# Side Chains on a Helical Face: A Minibinder for a VRR-NUC Domain Protein

## The target and its site

The target was a VRR-NUC domain-containing protein from Hymenobacteraceae; the chain used may be one domain of a longer protein. VRR-NUC domains belong to a family associated with nucleases. The binder was a minibinder of 85 residues.

Target sequence: MESTTRISEARLQSCCVIWFKNTHRQHADLLYQIKNDGRKHAISASSDKALGLTPGIPDTFMAIPRGPWHGLYVEFKRPGEKLSDAQRKVIPQLQAQGYRVEVVTTEEQFRMLVYEYLAHGTA

Starting binder sequence: MSEKEEKKEAKKLIKKLKKILKERKKNKRKKKLSDEEIELLIEIYNKFMSENNKEELRKALYSQDTFDPDEIFKIALKYLERFLK

Co-folded model of the target and the binder:
Amino acid sequence: MESTTRISEARLQSCCVIWFKNTHRQHADLLYQIKNDGRKHAISASSDKALGLTPGIPDTFMAIPRGPWHGLYVEFKRPGEKLSDAQRKVIPQLQAQGYRVEVVTTEEQFRMLVYEYLAHGTA
Amino acid sequence: MSEKEEKKEAKKLIKKLKKILKERKKNKRKKKLSDEEIELLIEIYNKFMSENNKEELRKALYSQDTFDPDEIFKIALKYLERFLK
Repeated sequence: MESTTRISEARLQSCCVIWFKNTHRQHADLLYQIKNDGRKHAISASSDKALGLTPGIPDTFMAIPRGPWHGLYVEFKRPGEKLSDAQRKVIPQLQAQGYRVEVVTTEEQFRMLVYEYLAHGTA
Repeated sequence: MSEKEEKKEAKKLIKKLKKILKERKKNKRKKKLSDEEIELLIEIYNKFMSENNKEELRKALYSQDTFDPDEIFKIALKYLERFLK
């Protein structure tokens, strides 16, 4: 599951990020990946946690405040896939701090989300 | 914008939505949303939907495992038609 699911989620994420950077060029650097798996070189999982890796943080963040939200986190999932325990613990904390968090399973859903989010008023 | 201008614009958007739904019904395969179709939906979202209706639409878009573009167009049409009553 994890290997095959991450390849499928990685393709979805890649397609969405490429679309965003090509369509919303003025904001291209403001949507970025949050690493969830640490470095493959000599750094262990304990080292990553000491550097601030937090299990359950969504896959990407859009650092653009709109409407009542300070920014938009997006999690990419296959249809029917549930949030992990870590995600269920962290996502409500992000929302309580005024961030928007959404889960998408298709590129169409992501495109709609981005247009909808960016259509809200600026601070 | 005057109420008269808003109603005129809403009637134009209803006509566009009905045309889109008719064409999508003819195509037995579900087509992907184009960026133009998304921009139309966002125009309706911003100009004609209350905050309560906006929240309802966001729930339809993001809180389910499936995404059905035809349902989203039908929801938008429903709200525009109620705006004209």

All structures and binding outcomes described here were computed; none was measured.

The site centred on target helix residues Glu108 to Ala119, where acidic Glu108 and Glu116 lay among Arg111, Met112, Leu113 and Tyr115. Strand residues Arg100, Glu102, Val103 and Val104 bordered it, with loop residues such as Trp69, Gly80 and Leu83 nearby.

In the starting model, binder helix 2 supplied Ile38 and Ile42, which packed against the target helix, and Asp35, which formed a salt bridge with target Arg111. Binder Tyr45 hydrogen-bonded to Glu116 and His120. From binder helix 3 and the loop after it, Leu61 packed on Met112, Tyr62 reached Glu102, Leu113 and Glu116, and Phe67 covered Glu108 and Gln109. This design was the first incumbent.

## Trial 1: L33N, R58Y, D65S and F67N

Trial 1 combined L33N, R58Y, D65S and F67N. The predicted change in binding was a large decrease, and the incumbent stayed. In the incumbent, the backbone of Leu33 hydrogen-bonded to target Glu108 and Arg111, Arg58 packed on Glu116 despite lying near like-charged Arg100, Asp65 made only slight contact, and Phe67 packed on Glu108 and Gln109. The variant gave no reliable model of the complex, so its new contacts could not be read. Losing the aromatic ring at 67 may have contributed, but the four edits cannot be separated.

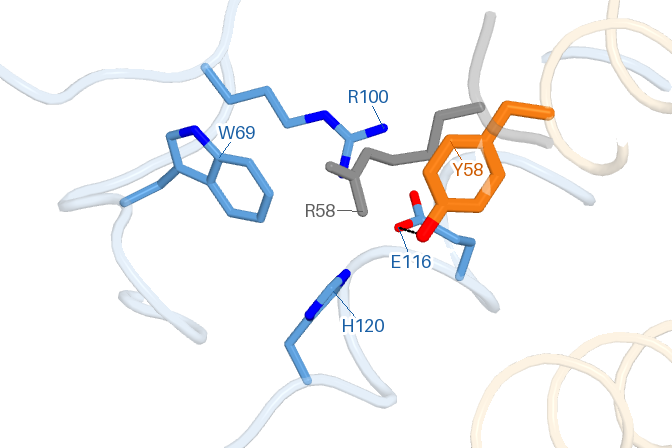
R58Y on the binder, with the old side chain in gray, the new one in orange and target residues Trp69, Arg100, Glu116 and His120 in blue. Dashes in these pictures mark polar contacts in a single prediction; the text follows the consensus of the predictions, so the two can differ.

## Trial 2: K31M and I38A

Trial 2 paired K31M, in a loop, with I38A, on helix 2. Set against the incumbent, the pair was predicted to match it, and neither edit was carried forward. Residue 31 touched target Glu108 only lightly before and after. Ile38 had packed on Arg111, Met112 and Tyr115; the smaller Ala38 kept only Tyr115. Binder Leu33 gained packing on Met112, which may have offset part of that loss.

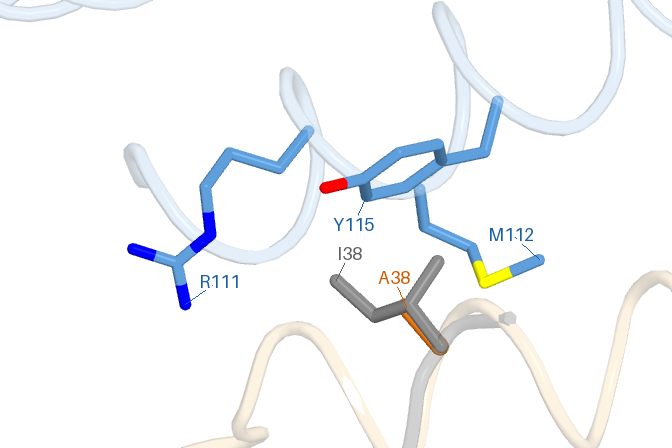
I38A on the binder, with target residues Arg111, Met112 and Tyr115.

## Trial 3: K31E

Trial 3 made one loop edit, K31E. Versus the incumbent, the variant was probably an equally good binder by prediction, and the incumbent was retained. The edit reversed the side chain's charge, yet residue 31 made only slight contact with target Glu108 in both models. So peripheral a position probably had little influence on binding.

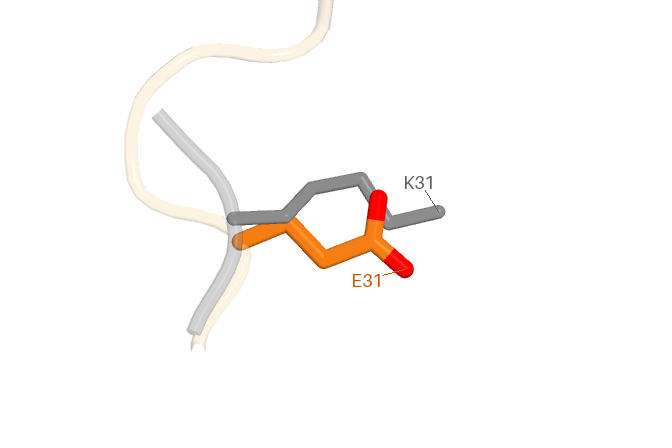
K31E on the binder, where no target residue is close enough to be drawn.

## Trial 4: E39Y and L61F

Trial 4 joined E39Y on helix 2 to L61F on helix 3. What the pair did to this binder, according to the prediction, was leave affinity about unchanged; the incumbent stayed. Glu39 had packed on target Tyr115, and Tyr39 added a hydrogen bond to it. Phe61 kept the backbone hydrogen bond to Gln109 and the packing on Met112, and its larger side chain also reached Glu116. Leu33 gained packing on Glu108. The contacts do not explain why these additions brought no predicted gain.

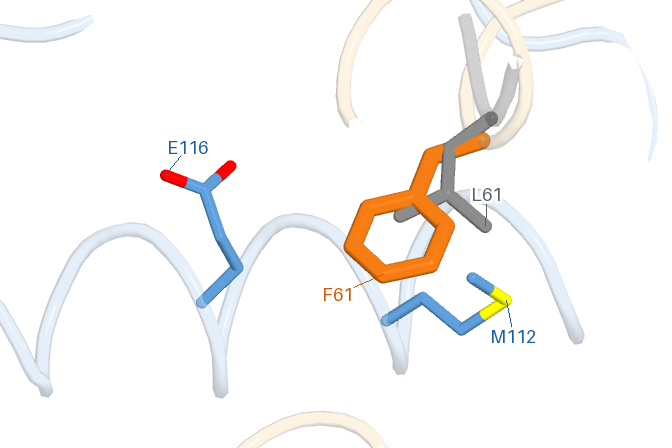
L61F on the binder, with target residues Met112 and Glu116.

## Trial 5: S63G

Trial 5 changed one loop residue, S63G. Binding after the edit was predicted to be stronger, and S63G was carried into the new incumbent. Ser63 had made no steady contact with the target, whereas Gly63 formed a backbone-to-backbone hydrogen bond with Val103. Glycine's lack of a side chain may have let the loop settle closer to that strand. Nearby, Tyr62 gained packing on Met112 and the Asp65 side chain hydrogen-bonded to the backbone of Gly80, while Leu41 and Leu61 lost their packing on Met112.

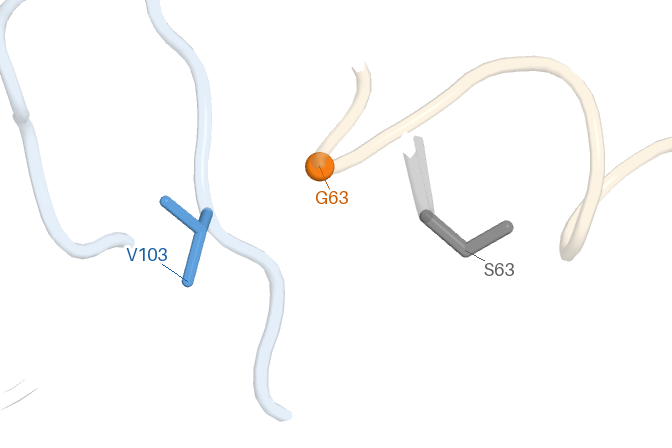
S63G on the binder, with target residue Val103.

## Trial 6: E6H, K30L, N46M and Q64Y

Trial 6 brought together E6H, K30L, N46M and Q64Y. The predicted change in binding was an increase, and all four edits joined the incumbent. Residues 6 and 30 made no steady target contact before or after. Asn46 had only grazed target Ala119; Met46 packed on it, a plausible match between nonpolar groups. Gln64 had used its backbone to hydrogen-bond to Thr105 and Gln109, and Tyr64 instead packed on Leu83 and Val103. The Asp65 bond to Gly80 was lost. The gain belongs to the set, not to any one edit.

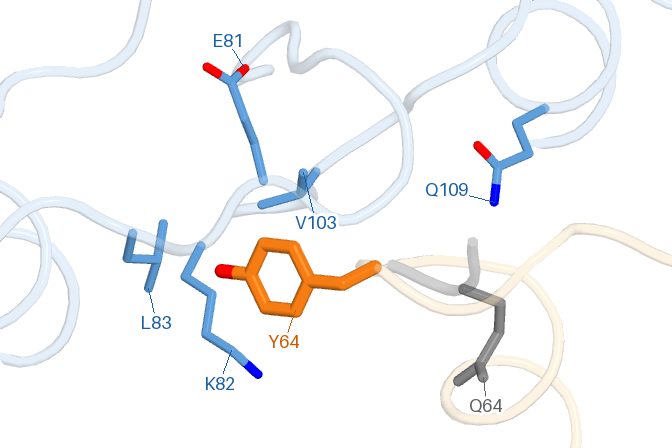
Q64Y on the binder, with target residues Glu81, Lys82, Leu83, Val103 and Gln109.

## Trial 7: I38W, I42N, M46L and Y62E

Trial 7 combined I38W, I42N and M46L on helix 2 with Y62E in a loop. Set against the incumbent, the variant was predicted to fall far short of it, and the incumbent stayed. Ile38 and Ile42 had packed along the target helix, Met46 on Ala119, and Tyr62 on Glu102, Met112 and Leu113 with a hydrogen bond to Glu116. No dependable pose emerged for the variant. Y62E placed a negative charge where target Glu102 and Glu116 were already close, a likely source of repulsion, though its share of the loss is unknown.

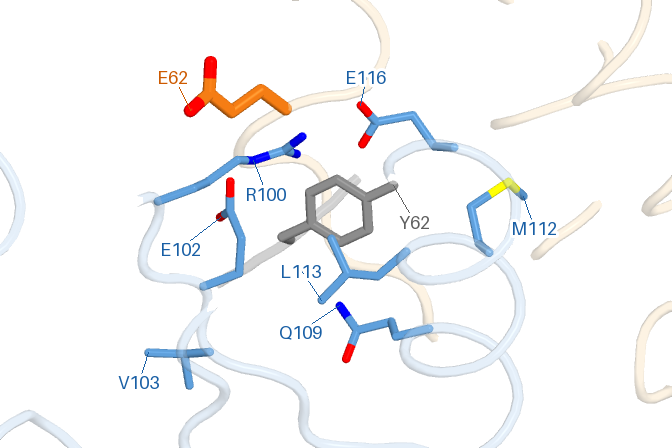
Y62E on the binder, with the variant laid onto the earlier design's pose and target residues Arg100, Glu102, Val103, Gln109, Met112, Leu113 and Glu116.

## Trial 8: L61M and D70E

Trial 8 paired L61M on helix 3 with D70E on helix 4. Versus the incumbent, the variant was probably the stronger binder by prediction, and both edits were carried forward. Leu61 had contributed only a backbone hydrogen bond to Gln109; Met61 kept it and packed on Met112 and Glu116. Methionine's longer nonpolar side chain may have helped it reach them. Residue 70 made no steady contact either way. Leu33 gained packing on Met112 but lost its backbone bond to Glu108, and two contacts with Tyr115, from Asp35 and Glu39, also disappeared.

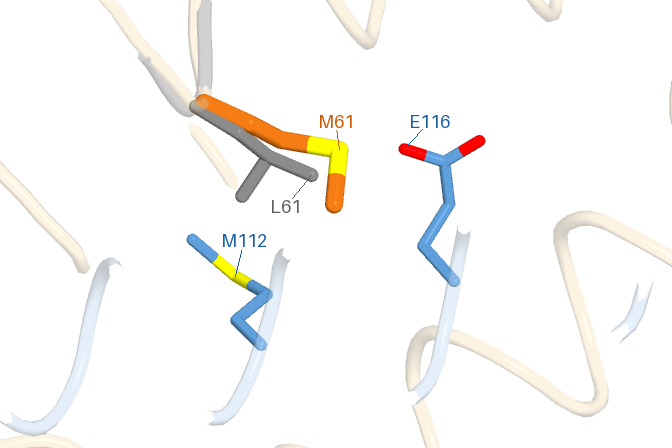
L61M on the binder, with target residues Met112 and Glu116.

## Trial 9: I42R

Trial 9 tested I42R alone on helix 2. What it did to this binder, according to the prediction, was lower affinity by a large margin, so the incumbent stayed. Ile42 had packed on target Tyr115 and Glu116; Arg42 kept only the packing on Tyr115. Despite the nearby acid, no salt bridge to Glu116 appeared. A charged side chain probably suited this packed position less well than a nonpolar one.

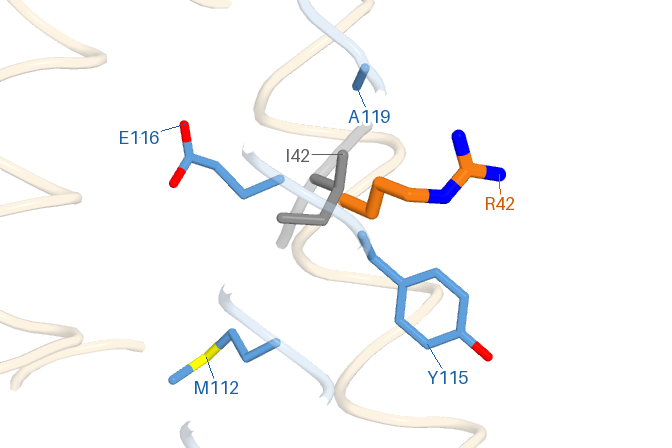
I42R on the binder, with target residues Met112, Tyr115, Glu116 and Ala119.

## Trial 10: F67Y and A76R

Trial 10 joined F67Y, in a loop, to A76R, on helix 4. Binding after the edits was predicted to be far weaker, and the incumbent stayed. Phe67 had packed on Glu108, Gln109 and Met112, whereas Tyr67 only brushed Thr105. Arg76, where alanine had made no steady contact, formed a salt bridge with Glu108, and Lys32 formed one with Glu107. Tyr45, however, lost its hydrogen bonds to Glu116 and His120. The new charge pairs apparently did not repay the lost contacts, but the pair of edits leaves the cause unassigned.

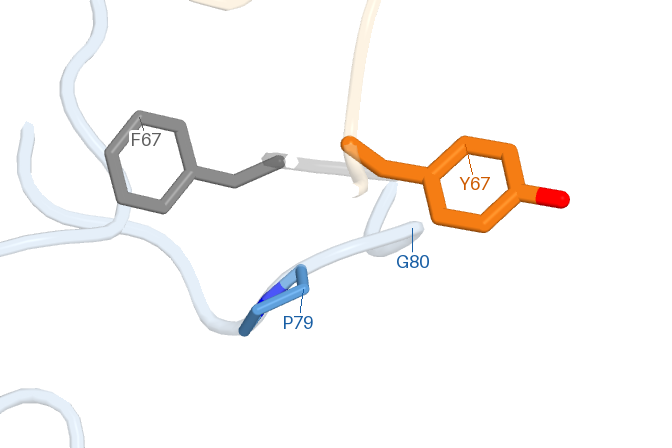
F67Y on the binder, with the old binder laid onto the new pose and target residues Pro79 and Gly80.

## Trial 11: R29M

Trial 11 replaced a charged loop residue through R29M. The predicted change in binding was essentially none, and the edit was not carried forward. Neither Arg29 nor Met29 made steady contact with the target, which probably explains the indifference.

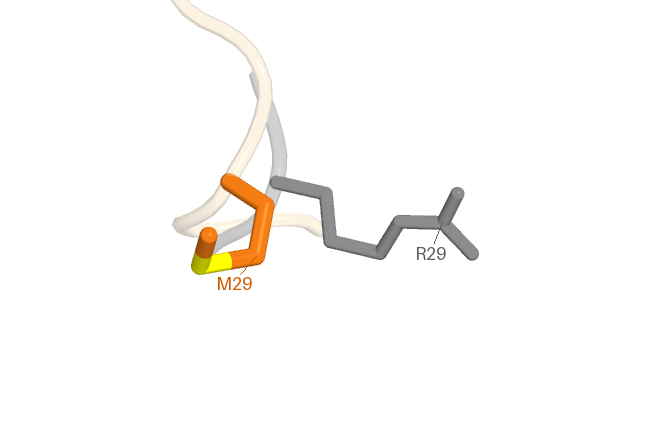
R29M on the binder, where no target residue is close enough to be drawn.

## Trial 12: M46L

Trial 12 tested M46L alone on helix 2. Set against the incumbent, the variant was predicted to underperform it, and Met46 was kept. Both side chains are nonpolar, and both packed on target Ala119. The listed contacts therefore do not explain the loss.

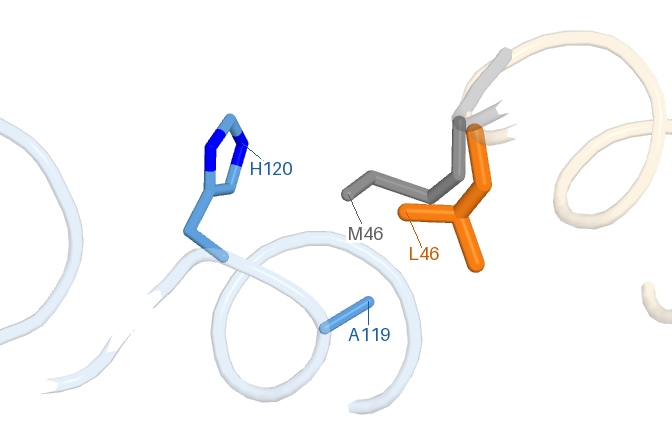
M46L on the binder, with target residues Ala119 and His120.

## Trial 13: A76R

Trial 13 tested A76R alone on helix 4. Versus the incumbent, the variant was probably much the weaker binder by prediction, and Ala76 was retained. Arg76 gained a salt bridge with Glu108 and packing on Met112, but the whole pose shifted. Tyr45 lost its hydrogen bonds to Glu116 and His120, and Leu33 lost its packing on Met112. Introducing a large side chain in place of a small one may have disturbed the existing fit.

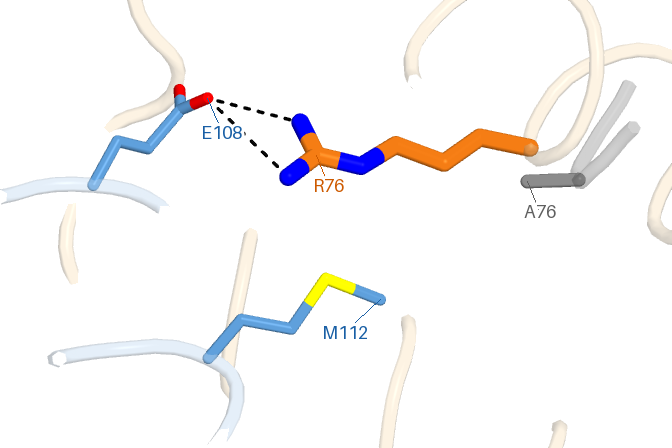
A76R on the binder, with the old binder laid onto the new pose and target residues Glu108 and Met112.

## Trial 14: D35Q, R58W, M61S and Y64F

Trial 14 combined D35Q, R58W, M61S and Y64F. What the set did to this binder, according to the prediction, was lower affinity greatly; the incumbent stayed. Asp35 had held a salt bridge with target Arg111, Arg58 had packed on Trp69 and Glu116, Met61 on Met112 and Glu116, and Tyr64 on Leu83. The variant's pose was too uncertain to interpret. Uncharged Gln35 could not keep the salt bridge, a plausible contributor among four untangled edits.

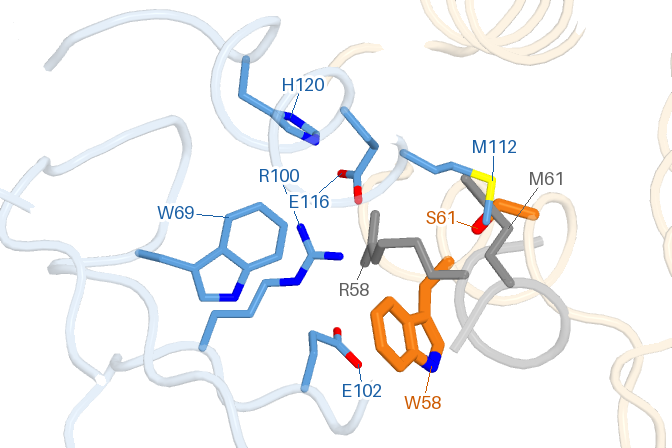
R58W and M61S on the binder, with the variant laid onto the earlier design's pose and target residues Trp69, Arg100, Glu102, Met112, Glu116 and His120.

## Trial 15: K32L, I38M, M46I and Y62H

Trial 15 brought together K32L, I38M, M46I and Y62H. Binding after the edits was predicted to be far weaker, and none was adopted. Leu32, Met38 and Ile46 kept the packing partners of the residues they replaced. His62 kept Met112, Leu113 and the hydrogen bond to Glu116 but lost packing on Glu102. Elsewhere, the backbone bonds from Met61 to Gln109 and from Gly63 to Val103 vanished. Those losses may have mattered, but no single edit can be blamed.

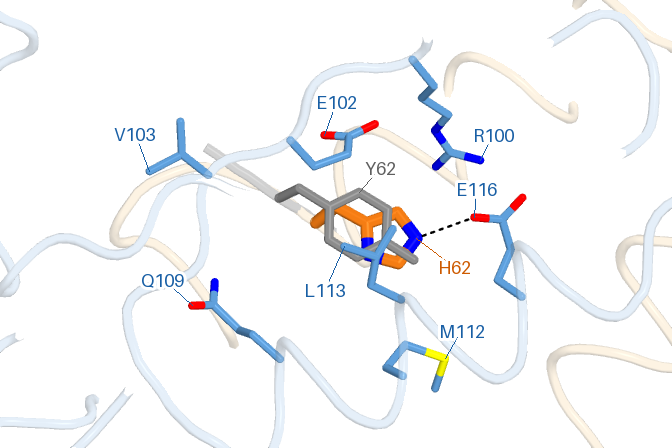
Y62H on the binder, with target residues Arg100, Glu102, Val103, Gln109, Met112, Leu113 and Glu116.

## Trial 16: F67S

Trial 16 tested F67S alone in the loop. The predicted change in binding was a large decrease, and Phe67 was kept. Phe67 had packed on Glu108, Gln109 and Met112; Ser67 made no steady contact. Tyr45 also lost its contacts with His120, and Arg58 its packing on Trp69. A small, polar serine probably could not replace the broad aromatic surface.

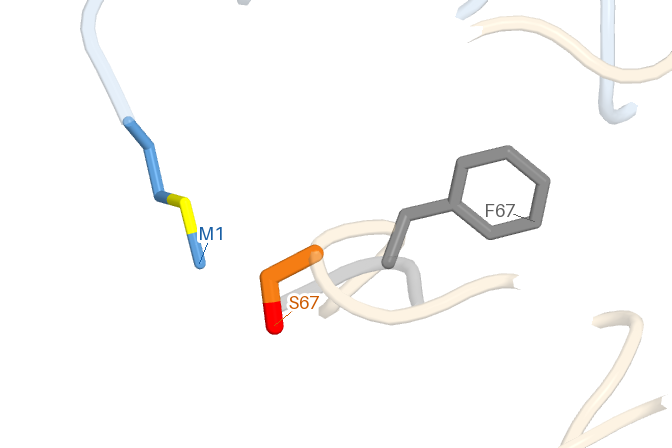
F67S on the binder, with the old binder laid onto the new pose and target residue Met1.

## The best design

The overall best was the incumbent established in Trial 8, carrying E6H, K30L, N46M, L61M, S63G, Q64Y and D70E. It was predicted to bind far better than the starting design.

Best binder sequence: MSEKEHKKEAKKLIKKLKKILKERKKNKRLKKLSDEEIELLIEIYMKFMSENNKEELRKAMYGYDTFDPEEIFKIALKYLERFLK

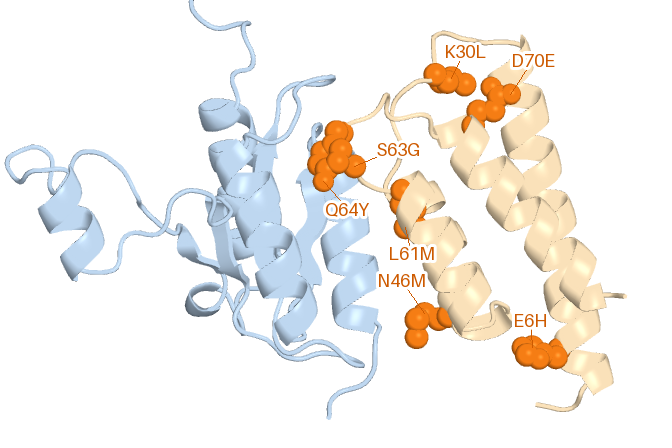
The whole complex, with the target in pale blue, the binder in pale orange and side chains that differ from the start shown as orange spheres.

## What this target wants from a binder

The predictions favor a nonpolar patch over the target helix, framed by a few polar contacts. Binder position 67 wants phenylalanine: serine alone brought a large predicted loss, and tyrosine and asparagine failed only in company. Position 42 wants a nonpolar side chain such as isoleucine, and arginine should be avoided. Position 46 favors methionine over leucine, though contacts do not show why.

Glycine at 63 is supported by its own trial. Methionine at 61 and tyrosine at 64 arrived in successful combinations, so their separate value is less certain. Isoleucine at 38 packs well, yet alanine was tolerated alongside K31M in the original background. Keeping Asp35 opposite Arg111, Arg58 near Trp69 and Glu116, and Tyr62 near Glu102 and Glu116 is sensible, but their replacements were tested only in groups. Tyr45 makes prominent contacts and was never edited.

Arginine at 76 is best avoided: a new salt bridge is no bargain if the rest of the interface moves. Positions 29 and 31, at the margin, appear tolerant and offer little leverage.